The starting design was a 65-residue minibinder directed at an antitoxin SocA-like Panacea domain-containing protein, whose sequence here may represent a single domain.

Target sequence: MILEKLKNMIIYLIKRLDGVLSVKLNKLLWYCDFLHFKETSVSITGTQYVRLKYGPVPDNYERITSIMQPELLDEDEIEFDTERGIVGAQFTALVEPDKSLFSEKEMEVMNFIADTFRNYTSTEIKNKSHQETAYKKCEDGDIMSYEYAKDLSLSLIA

Starting design: MTEEKREMLLEMAELVEEATKEFYKVLNRLEEEPGFSEEELEVIELKHQGVKSRITHIIDEKLNQ

Structure prediction before any mutation:
Amino acid sequence: MILEKLKNMIIYLIKRLDGVLSVKLNKLLWYCDFLHFKETSVSITGTQYVRLKYGPVPDNYERITSIMQPELLDEDEIEFDTERGIVGAQFTALVEPDKSLFSEKEMEVMNFIADTFRNYTSTEIKNKSHQETAYKKCEDGDIMSYEYAKDLSLSLIA
Amino acid sequence: MTEEKREMLLEMAELVEEATKEFYKVLNRLEEEPGFSEEELEVIELKHQGVKSRITHIIDEKLNQ
Repeated sequence: MILEKLKNMIIYLIKRLDGVLSVKLNKLLWYCDFLHFKETSVSITGTQYVRLKYGPVPDNYERITSIMQPELLDEDEIEFDTERGIVGAQFTALVEPDKSLFSEKEMEVMNFIADTFRNYTSTEIKNKSHQETAYKKCEDGDIMSYEYAKDLSLSLIA
Repeated sequence: MTEEKREMLLEMAELVEEATKEFYKVLNRLEEEPGFSEEELEVIELKHQGVKSRITHIIDEKLNQ
């Protein structure tokens, strides 16, 4: 259940955003689970998140996105800076998410997070995540506590 | 599991943590150098976390048998 829900949340967000950078997707997942926890006292996926220097990430992120390829996700290079040829990696989803895994509230949270951050750069969402209490209350390498979800800067109602 | 095998697993876990400290020292220096974007460094950090997480999981599983 936990892994199946996380895989489908990944697919859901990627489909809604019509592609997502790998380094942005990890923050979107974190915001979804923490916002749902803020509103309902349970996360969507039950995922444990680790604080890293460049933002929160699911503990098993690289493993999960790797095992989802090539059947569920495709990974493409994207240039950020044409002069240097600096590239990021973008995921596109190759299947539709199994929406039956999600409640209406869970889908409302995923929609809200995707729409809120649609036009954020990876740097902008990283910077926002750094200002969250849940991030500040631990150190790089720590598992992030859901007890600080109540202090998340985003709210569905507001 | 023998006490000797347990001690070796704990030593490996300690080496993983020490290697991680050194990794971050270099990562922080690279952040201050021209030629590396934040996105490139974040990809490197994600790859490191993926490997560390897998190694740590294997070690922890064996220690809890």

The binder rested on the target mainly through its second helix. From that helix, E38, L41, E42 and E45 gathered around target Y54, while L46 lay against target V23, V57, Y61 and E62. N28 and E31, on the binder's first helix, reached target K53. All structures and outcomes described here are model-based predictions, and none has been tested experimentally.

## Trial 1: M8I

Carrying M8I, the binder formed a predicted interaction with the target that roughly matched that of the starting design. Neither methionine nor isoleucine made a lasting target contact from this position in the first helix, which probably explains the indifference. The swap was not kept.

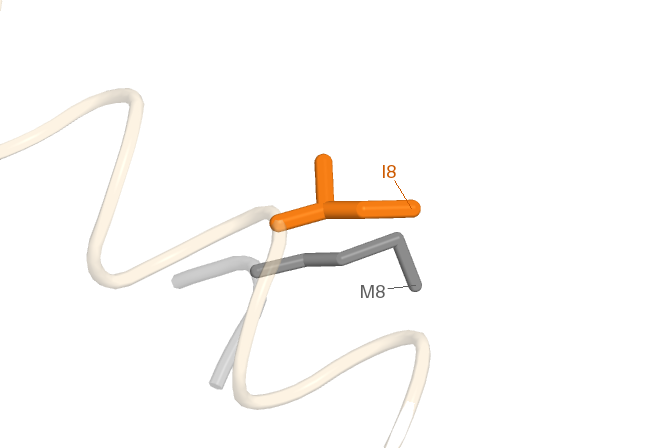
The M8I swap, with no target residue near enough to draw; close-ups show the old side chain in gray, the new one in orange and target residues in blue. Each close-up shows one of several predicted models, with close polar atoms joined by dashes; the discussion ignores those that don't recur across predictions.

## Trial 2: E42Q

The E42Q form of the binder was predicted to grip the target more tightly, and became the best design so far. Glutamine preserved the second helix's packing against target V23 and Y54, and replaced the salt bridge to target K27 with a hydrogen bond. Binder E38 shifted its packing from target K126 to T123. A neutral amide may suit this partly hydrophobic spot because it costs less to withdraw from water than a carboxylate.

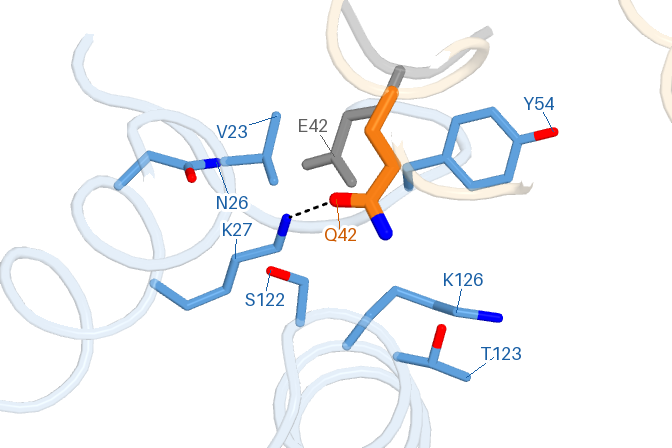
E42Q among target V23, N26, K27, Y54, S122, T123 and K126.

## Trial 3: E45A

Predicted affinity for the E45A variant went down, and the swap was discarded. The glutamate, in the second helix, had lain along the target loop of L52, K53 and Y54, hydrogen bonding to the backbone of K53 and Y54. Alanine touched only Y54. Losing the backbone bonds probably mattered, and a new contact between binder L46 and target S22 did not compensate.

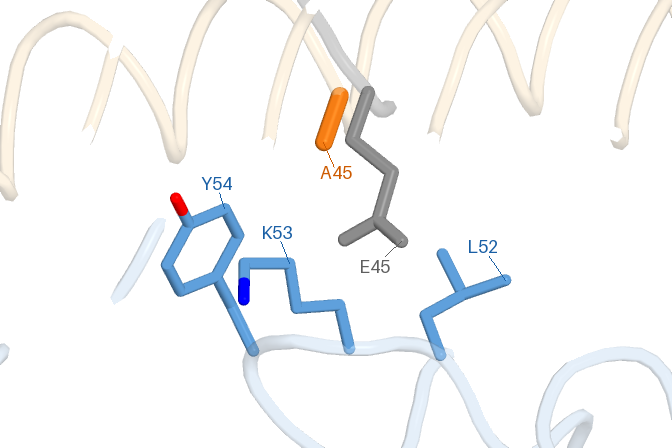
E45A beside target L52, K53 and Y54.

## Trial 4: G50Y

With G50Y, the modelled interaction was weaker than that of the best design so far. Glycine in the second helix had only grazed target E62, whereas tyrosine pressed against E62 and R63. However, binder L46 lost target V23, and binder S53 lost its hydrogen bond to the backbone of target D59. The bulky ring may have nudged the helix out of place, and glycine was retained.

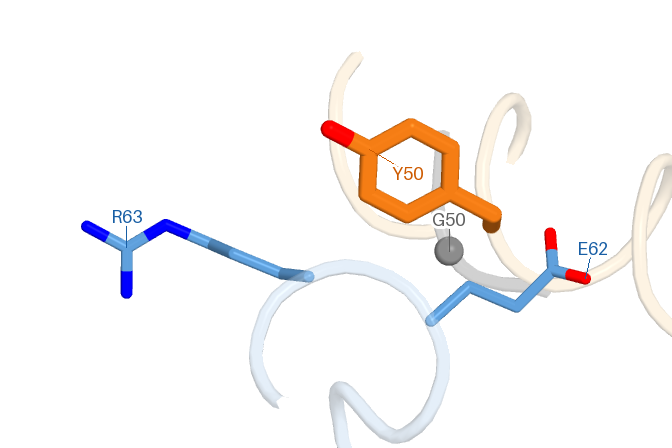
G50Y next to target E62 and R63.

## Trial 5: E45R

The E45R form was predicted to grip the target far less tightly, and was rejected. The variant could not be placed on the target with confidence, so no new contacts can be described. Arginine cannot accept hydrogen bonds from backbone amides as glutamate can, and its positive charge would lie near target K53. Either feature could have contributed.

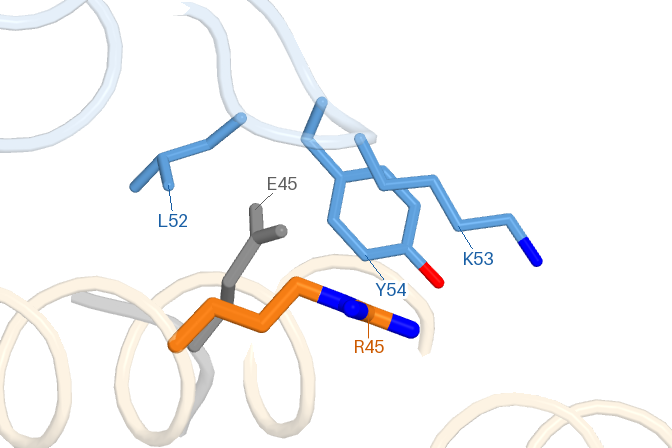
E45R with target L52, K53 and Y54.

## Trial 6: E22I

Predicted affinity for the E22I variant went up, making it the best design so far, now with both Q42 and I22. Neither the old nor the new side chain held a stable target contact from this site in the first helix. Elsewhere, binder I44 came to rest on target I86, and binder K47 lost its salt bridge to target E62. An indirect effect on the binder's helices is possible, but the contacts do not explain the gain.

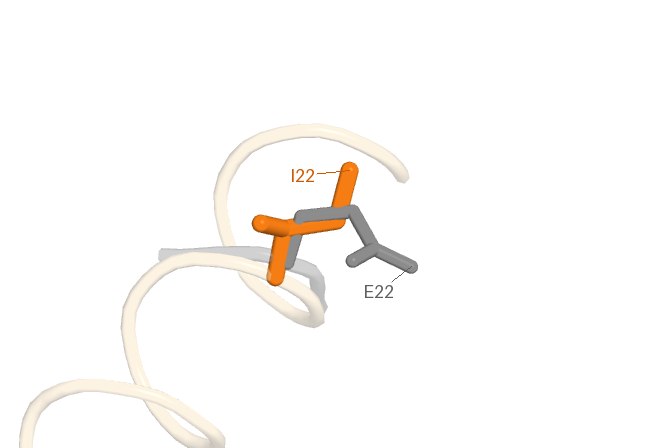
E22I, with no target residue close enough to appear.

## Trial 7: R54F

Carrying R54F, the binder formed a weaker predicted interaction than the best design so far, and the swap was dropped. The arginine, on the second helix, had brushed target E62, whereas phenylalanine leaned on target R63. Binder E40 and S53 gained hydrogen bonds to target T82 and R63, respectively, but binder V43 and L46 lost their packing on target G88 and V57. The new contacts at the rim may have come at the expense of more central ones.

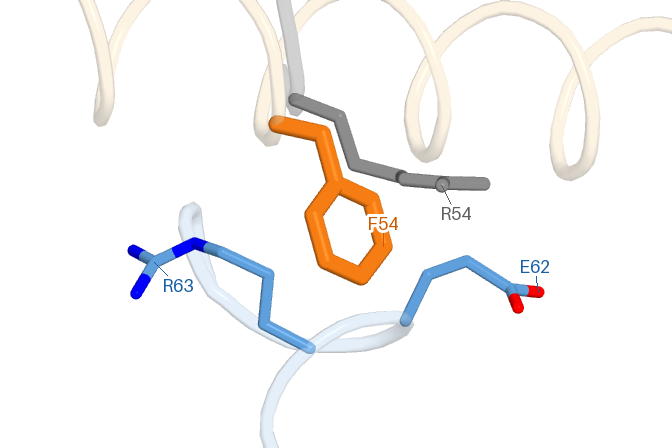
Binder R54F near target E62 and R63.

## Trial 8: E40L

The E40L form held the target less tightly in the model and was not kept. From the start of the second helix, glutamate had contacted target F80 and I86 and formed a salt bridge with R84. Leucine kept only I86. The backbone of binder G35 also lost its hydrogen bond to target R84, and binder I44 left target I86. The acid probably helped secure this end of the helix.

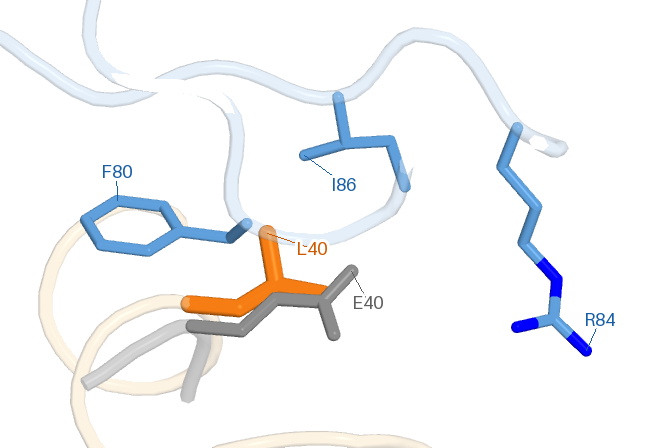
E40L with target F80, R84 and I86.

## Trial 9: E38V

Predicted affinity fell for the E38V variant, so glutamate stayed. At the head of the second helix, it had packed against target Y54 and T123, hydrogen bonded to T123 and paired with the charge of K126. Valine retained only the Y54 contact, being short and unable to make either polar interaction. A salt bridge gained between binder R54 and target E62 apparently could not offset these losses.

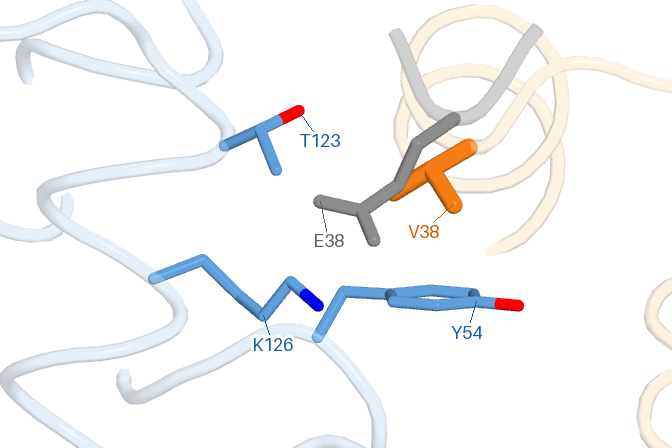
E38V alongside target Y54, T123 and K126.

## Trial 10: L41R

With L41R, the computed interaction was weaker than that of the best design so far, and the swap was set aside. Leucine in the second helix had rested on target Y54. Arginine kept that contact and added a hydrogen bond to the tyrosine, while binder L46 lost target V57. Despite the extra bond, a long, flexible side chain may have fitted the ring less well than compact leucine.

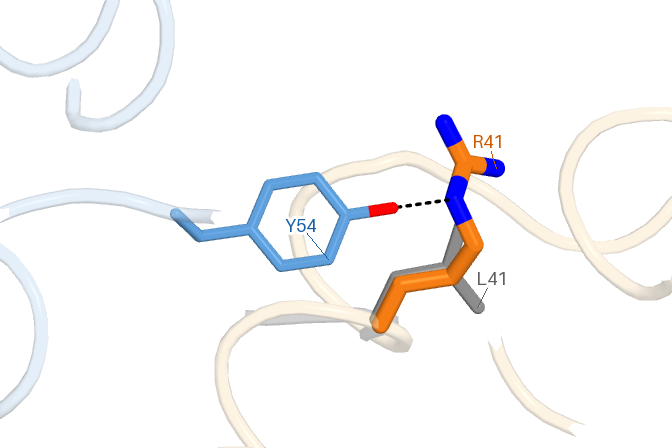
L41R against target Y54.

## Trial 11: I44M

The I44M form was predicted to grip the target about as tightly, so the best design so far stood. Methionine reproduced isoleucine's packing from the second helix onto target I86, suggesting that either hydrophobic shape could serve. Binder S53 lost its hydrogen bond to the backbone of target D59 without evident cost.

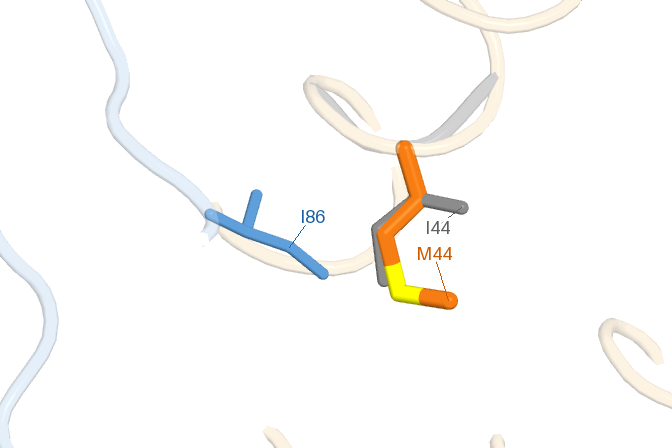
I44M against target I86.

## Trial 12: I44R

Predicted affinity for the I44R variant went down, and isoleucine was retained. Arginine gave up the contact with target I86 and found no lasting replacement. Nearby, binder F36 lost target R84, and binder E40 lost both its packing on target F80 and its salt bridge to R84. Together with the methionine result, this suggested a preference for a nonpolar side chain here.

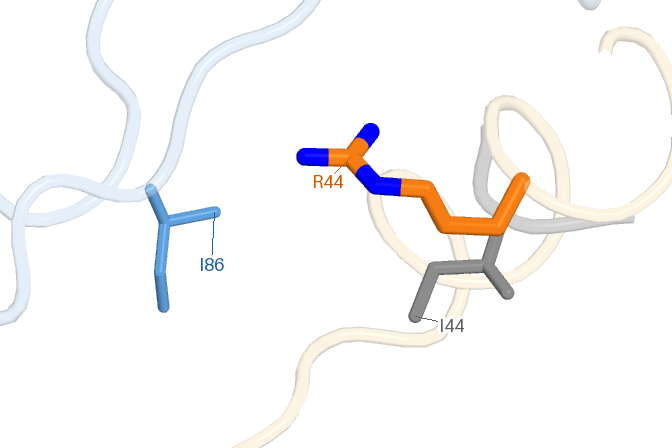
I44R beside target I86.

## Trial 13: E39R

Carrying E39R, the binder had a weaker modelled interaction than the best design so far, and the swap was discarded. Both side chains reached from the second helix to pack on target F80. Binder E40 gained a hydrogen bond to target T82, while binder L46 lost target V57. The charge reversal may have been unfavorable, but the local contacts offered no clear cause.

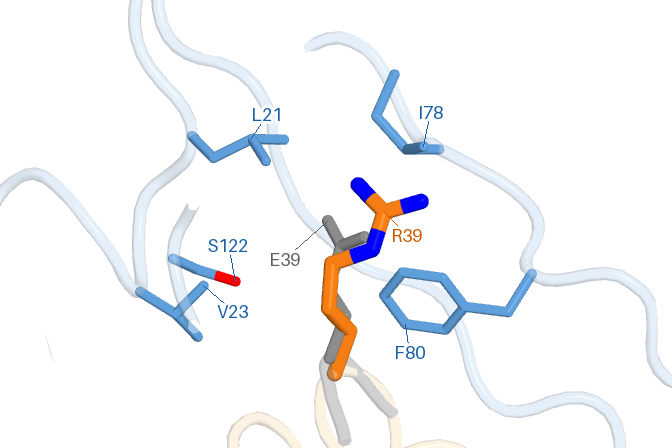
E39R among target L21, V23, I78, F80 and S122.

## Trial 14: F36T

The F36T form was expected to hold the target about as tightly, and was not adopted. In the loop between the binder's helices, phenylalanine had lain against target R84. Threonine kept that contact and added a hydrogen bond, while the backbone of binder G35 lost its own bond to R84. One polar contact may simply have replaced another.

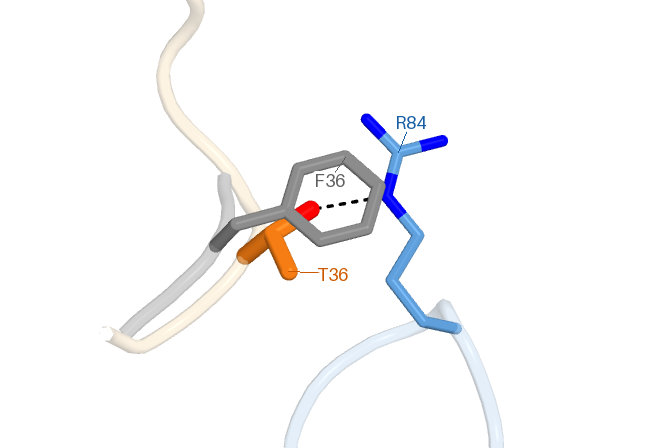
F36T next to target R84.

## Trial 15: Q42E

Predicted affinity went down for the Q42E variant, which restored the original glutamate with I22 present. The salt bridge to target K27 returned, and packing on target V23 and Y54 persisted. However, binder Y24, E38 and V43 lost their packing on target K53, T123 and G88, respectively. Glutamine had thus been favored both with and without I22, and it was kept.

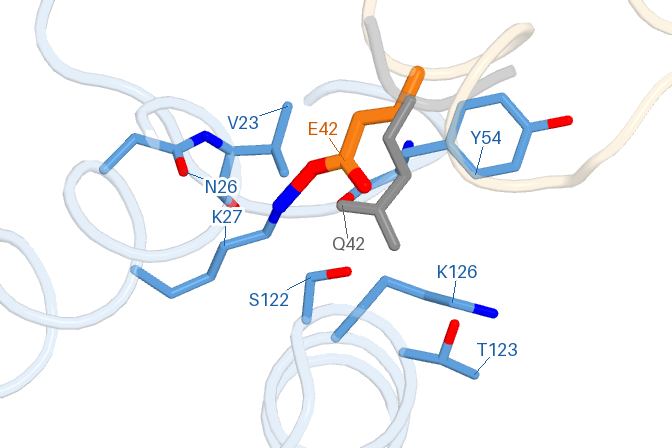
Q42E surrounded by target V23, N26, K27, Y54, S122, T123 and K126.

## Trial 16: E45L

With E45L, the predicted interaction was far weaker than that of the best design so far, and the swap was rejected. Leucine still covered target L52, K53 and Y54 but could not hydrogen bond to their backbone. Binder Y24 also lost target K53, and binder L46 lost target V23. Alanine, arginine and leucine all lack a side-chain hydrogen-bond acceptor, suggesting that the backbone bonds were glutamate's main contribution.

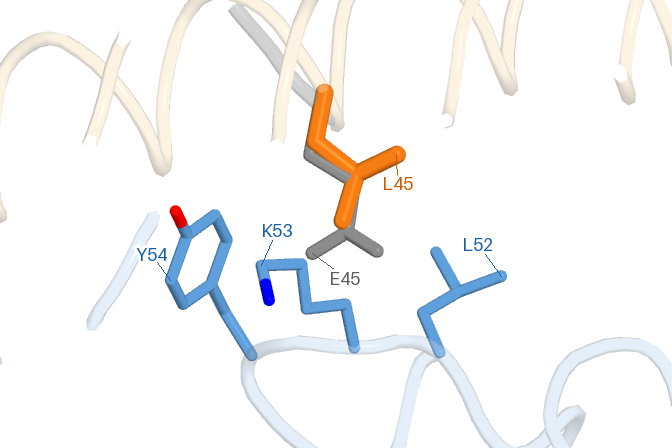
E45L along target L52, K53 and Y54.

## Trial 17: L41M

The L41M form was predicted to grip the target less tightly, so leucine remained. Methionine still lay on target Y54, although binder Y24 lost its contact with target K53. Both replacements at this position were longer and more flexible than leucine, which hinted that its branched shape mattered beyond hydrophobicity alone.

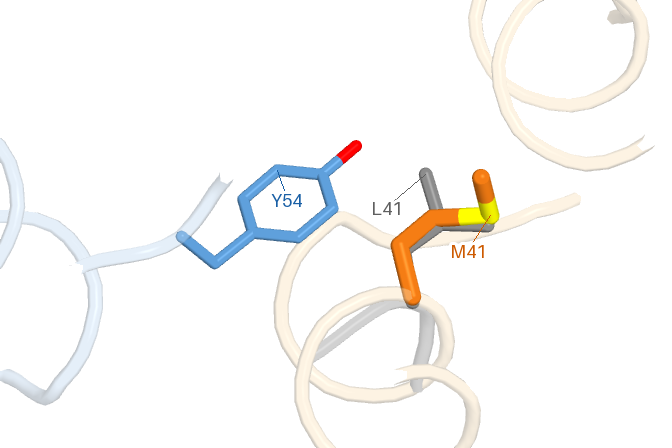
L41M on target Y54.

## Trial 18: Y24F

Predicted affinity for the Y24F variant declined, and tyrosine was kept. From the first helix, tyrosine had packed on target K53. Phenylalanine, which lacks the hydroxyl, touched target L52, D140 and G141 as well, and binder Q49 gained a hydrogen bond to the backbone of target D59. These broader contacts did not account for the decline.

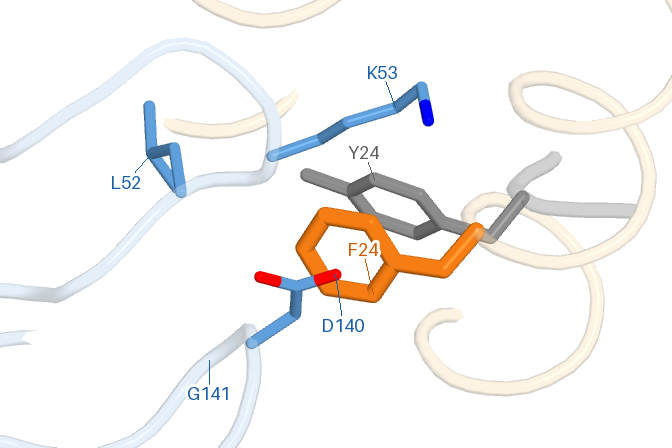
Y24F with target L52, K53, D140 and G141.

## The final design and the target's preferences

The best design overall carried E22I and E42Q. Its predicted binding was far stronger than that of the starting design, and its interface was modelled with confidence.

Final design: MTEEKREMLLEMAELVEEATKIFYKVLNRLEEEPGFSEEELQVIELKHQGVKSRITHIIDEKLNQ

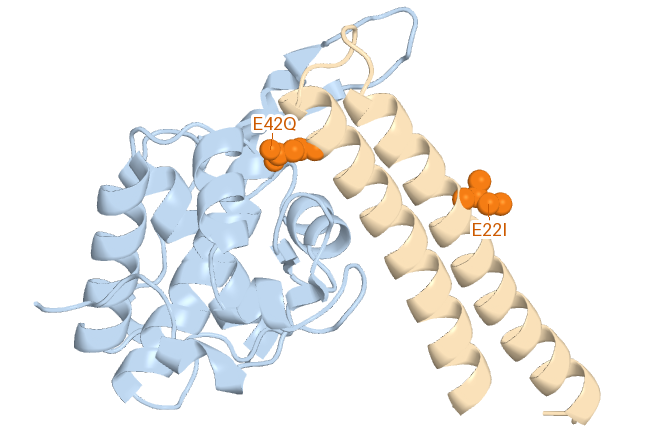
The whole final complex, with the target in pale blue, the binder in pale orange and the side chains that differ from the start as orange spheres.

The predictions favored a binder anchored on the target loop from L52 to Y54. Binder position 45 was the most sensitive of those tried, preferring a glutamate that bonded to the loop's backbone. Around it, the preferred binder residues were leucine at 41 against target Y54, neutral glutamine at 42 near target V23 and K27, and tyrosine at 24 against target K53.

Glutamates were favored at binder position 38, facing target T123 and K126, and at 39 and 40, beside target F80, with E40 also pairing with target R84. Binder position 44 suited a hydrophobic side chain on target I86, while position 36 tolerated either phenylalanine or threonine. Binder L46 was never swapped, but several designs with weaker predicted binding lost its packing on target V23 or V57. Isoleucine at binder position 22 helped for reasons that remained unclear.

The predictions argued against arginine at binder positions 39, 41, 44 and 45, against aromatic rings at 50 and 54, and against trading the glutamates at 38, 40 and 45 for nonpolar side chains.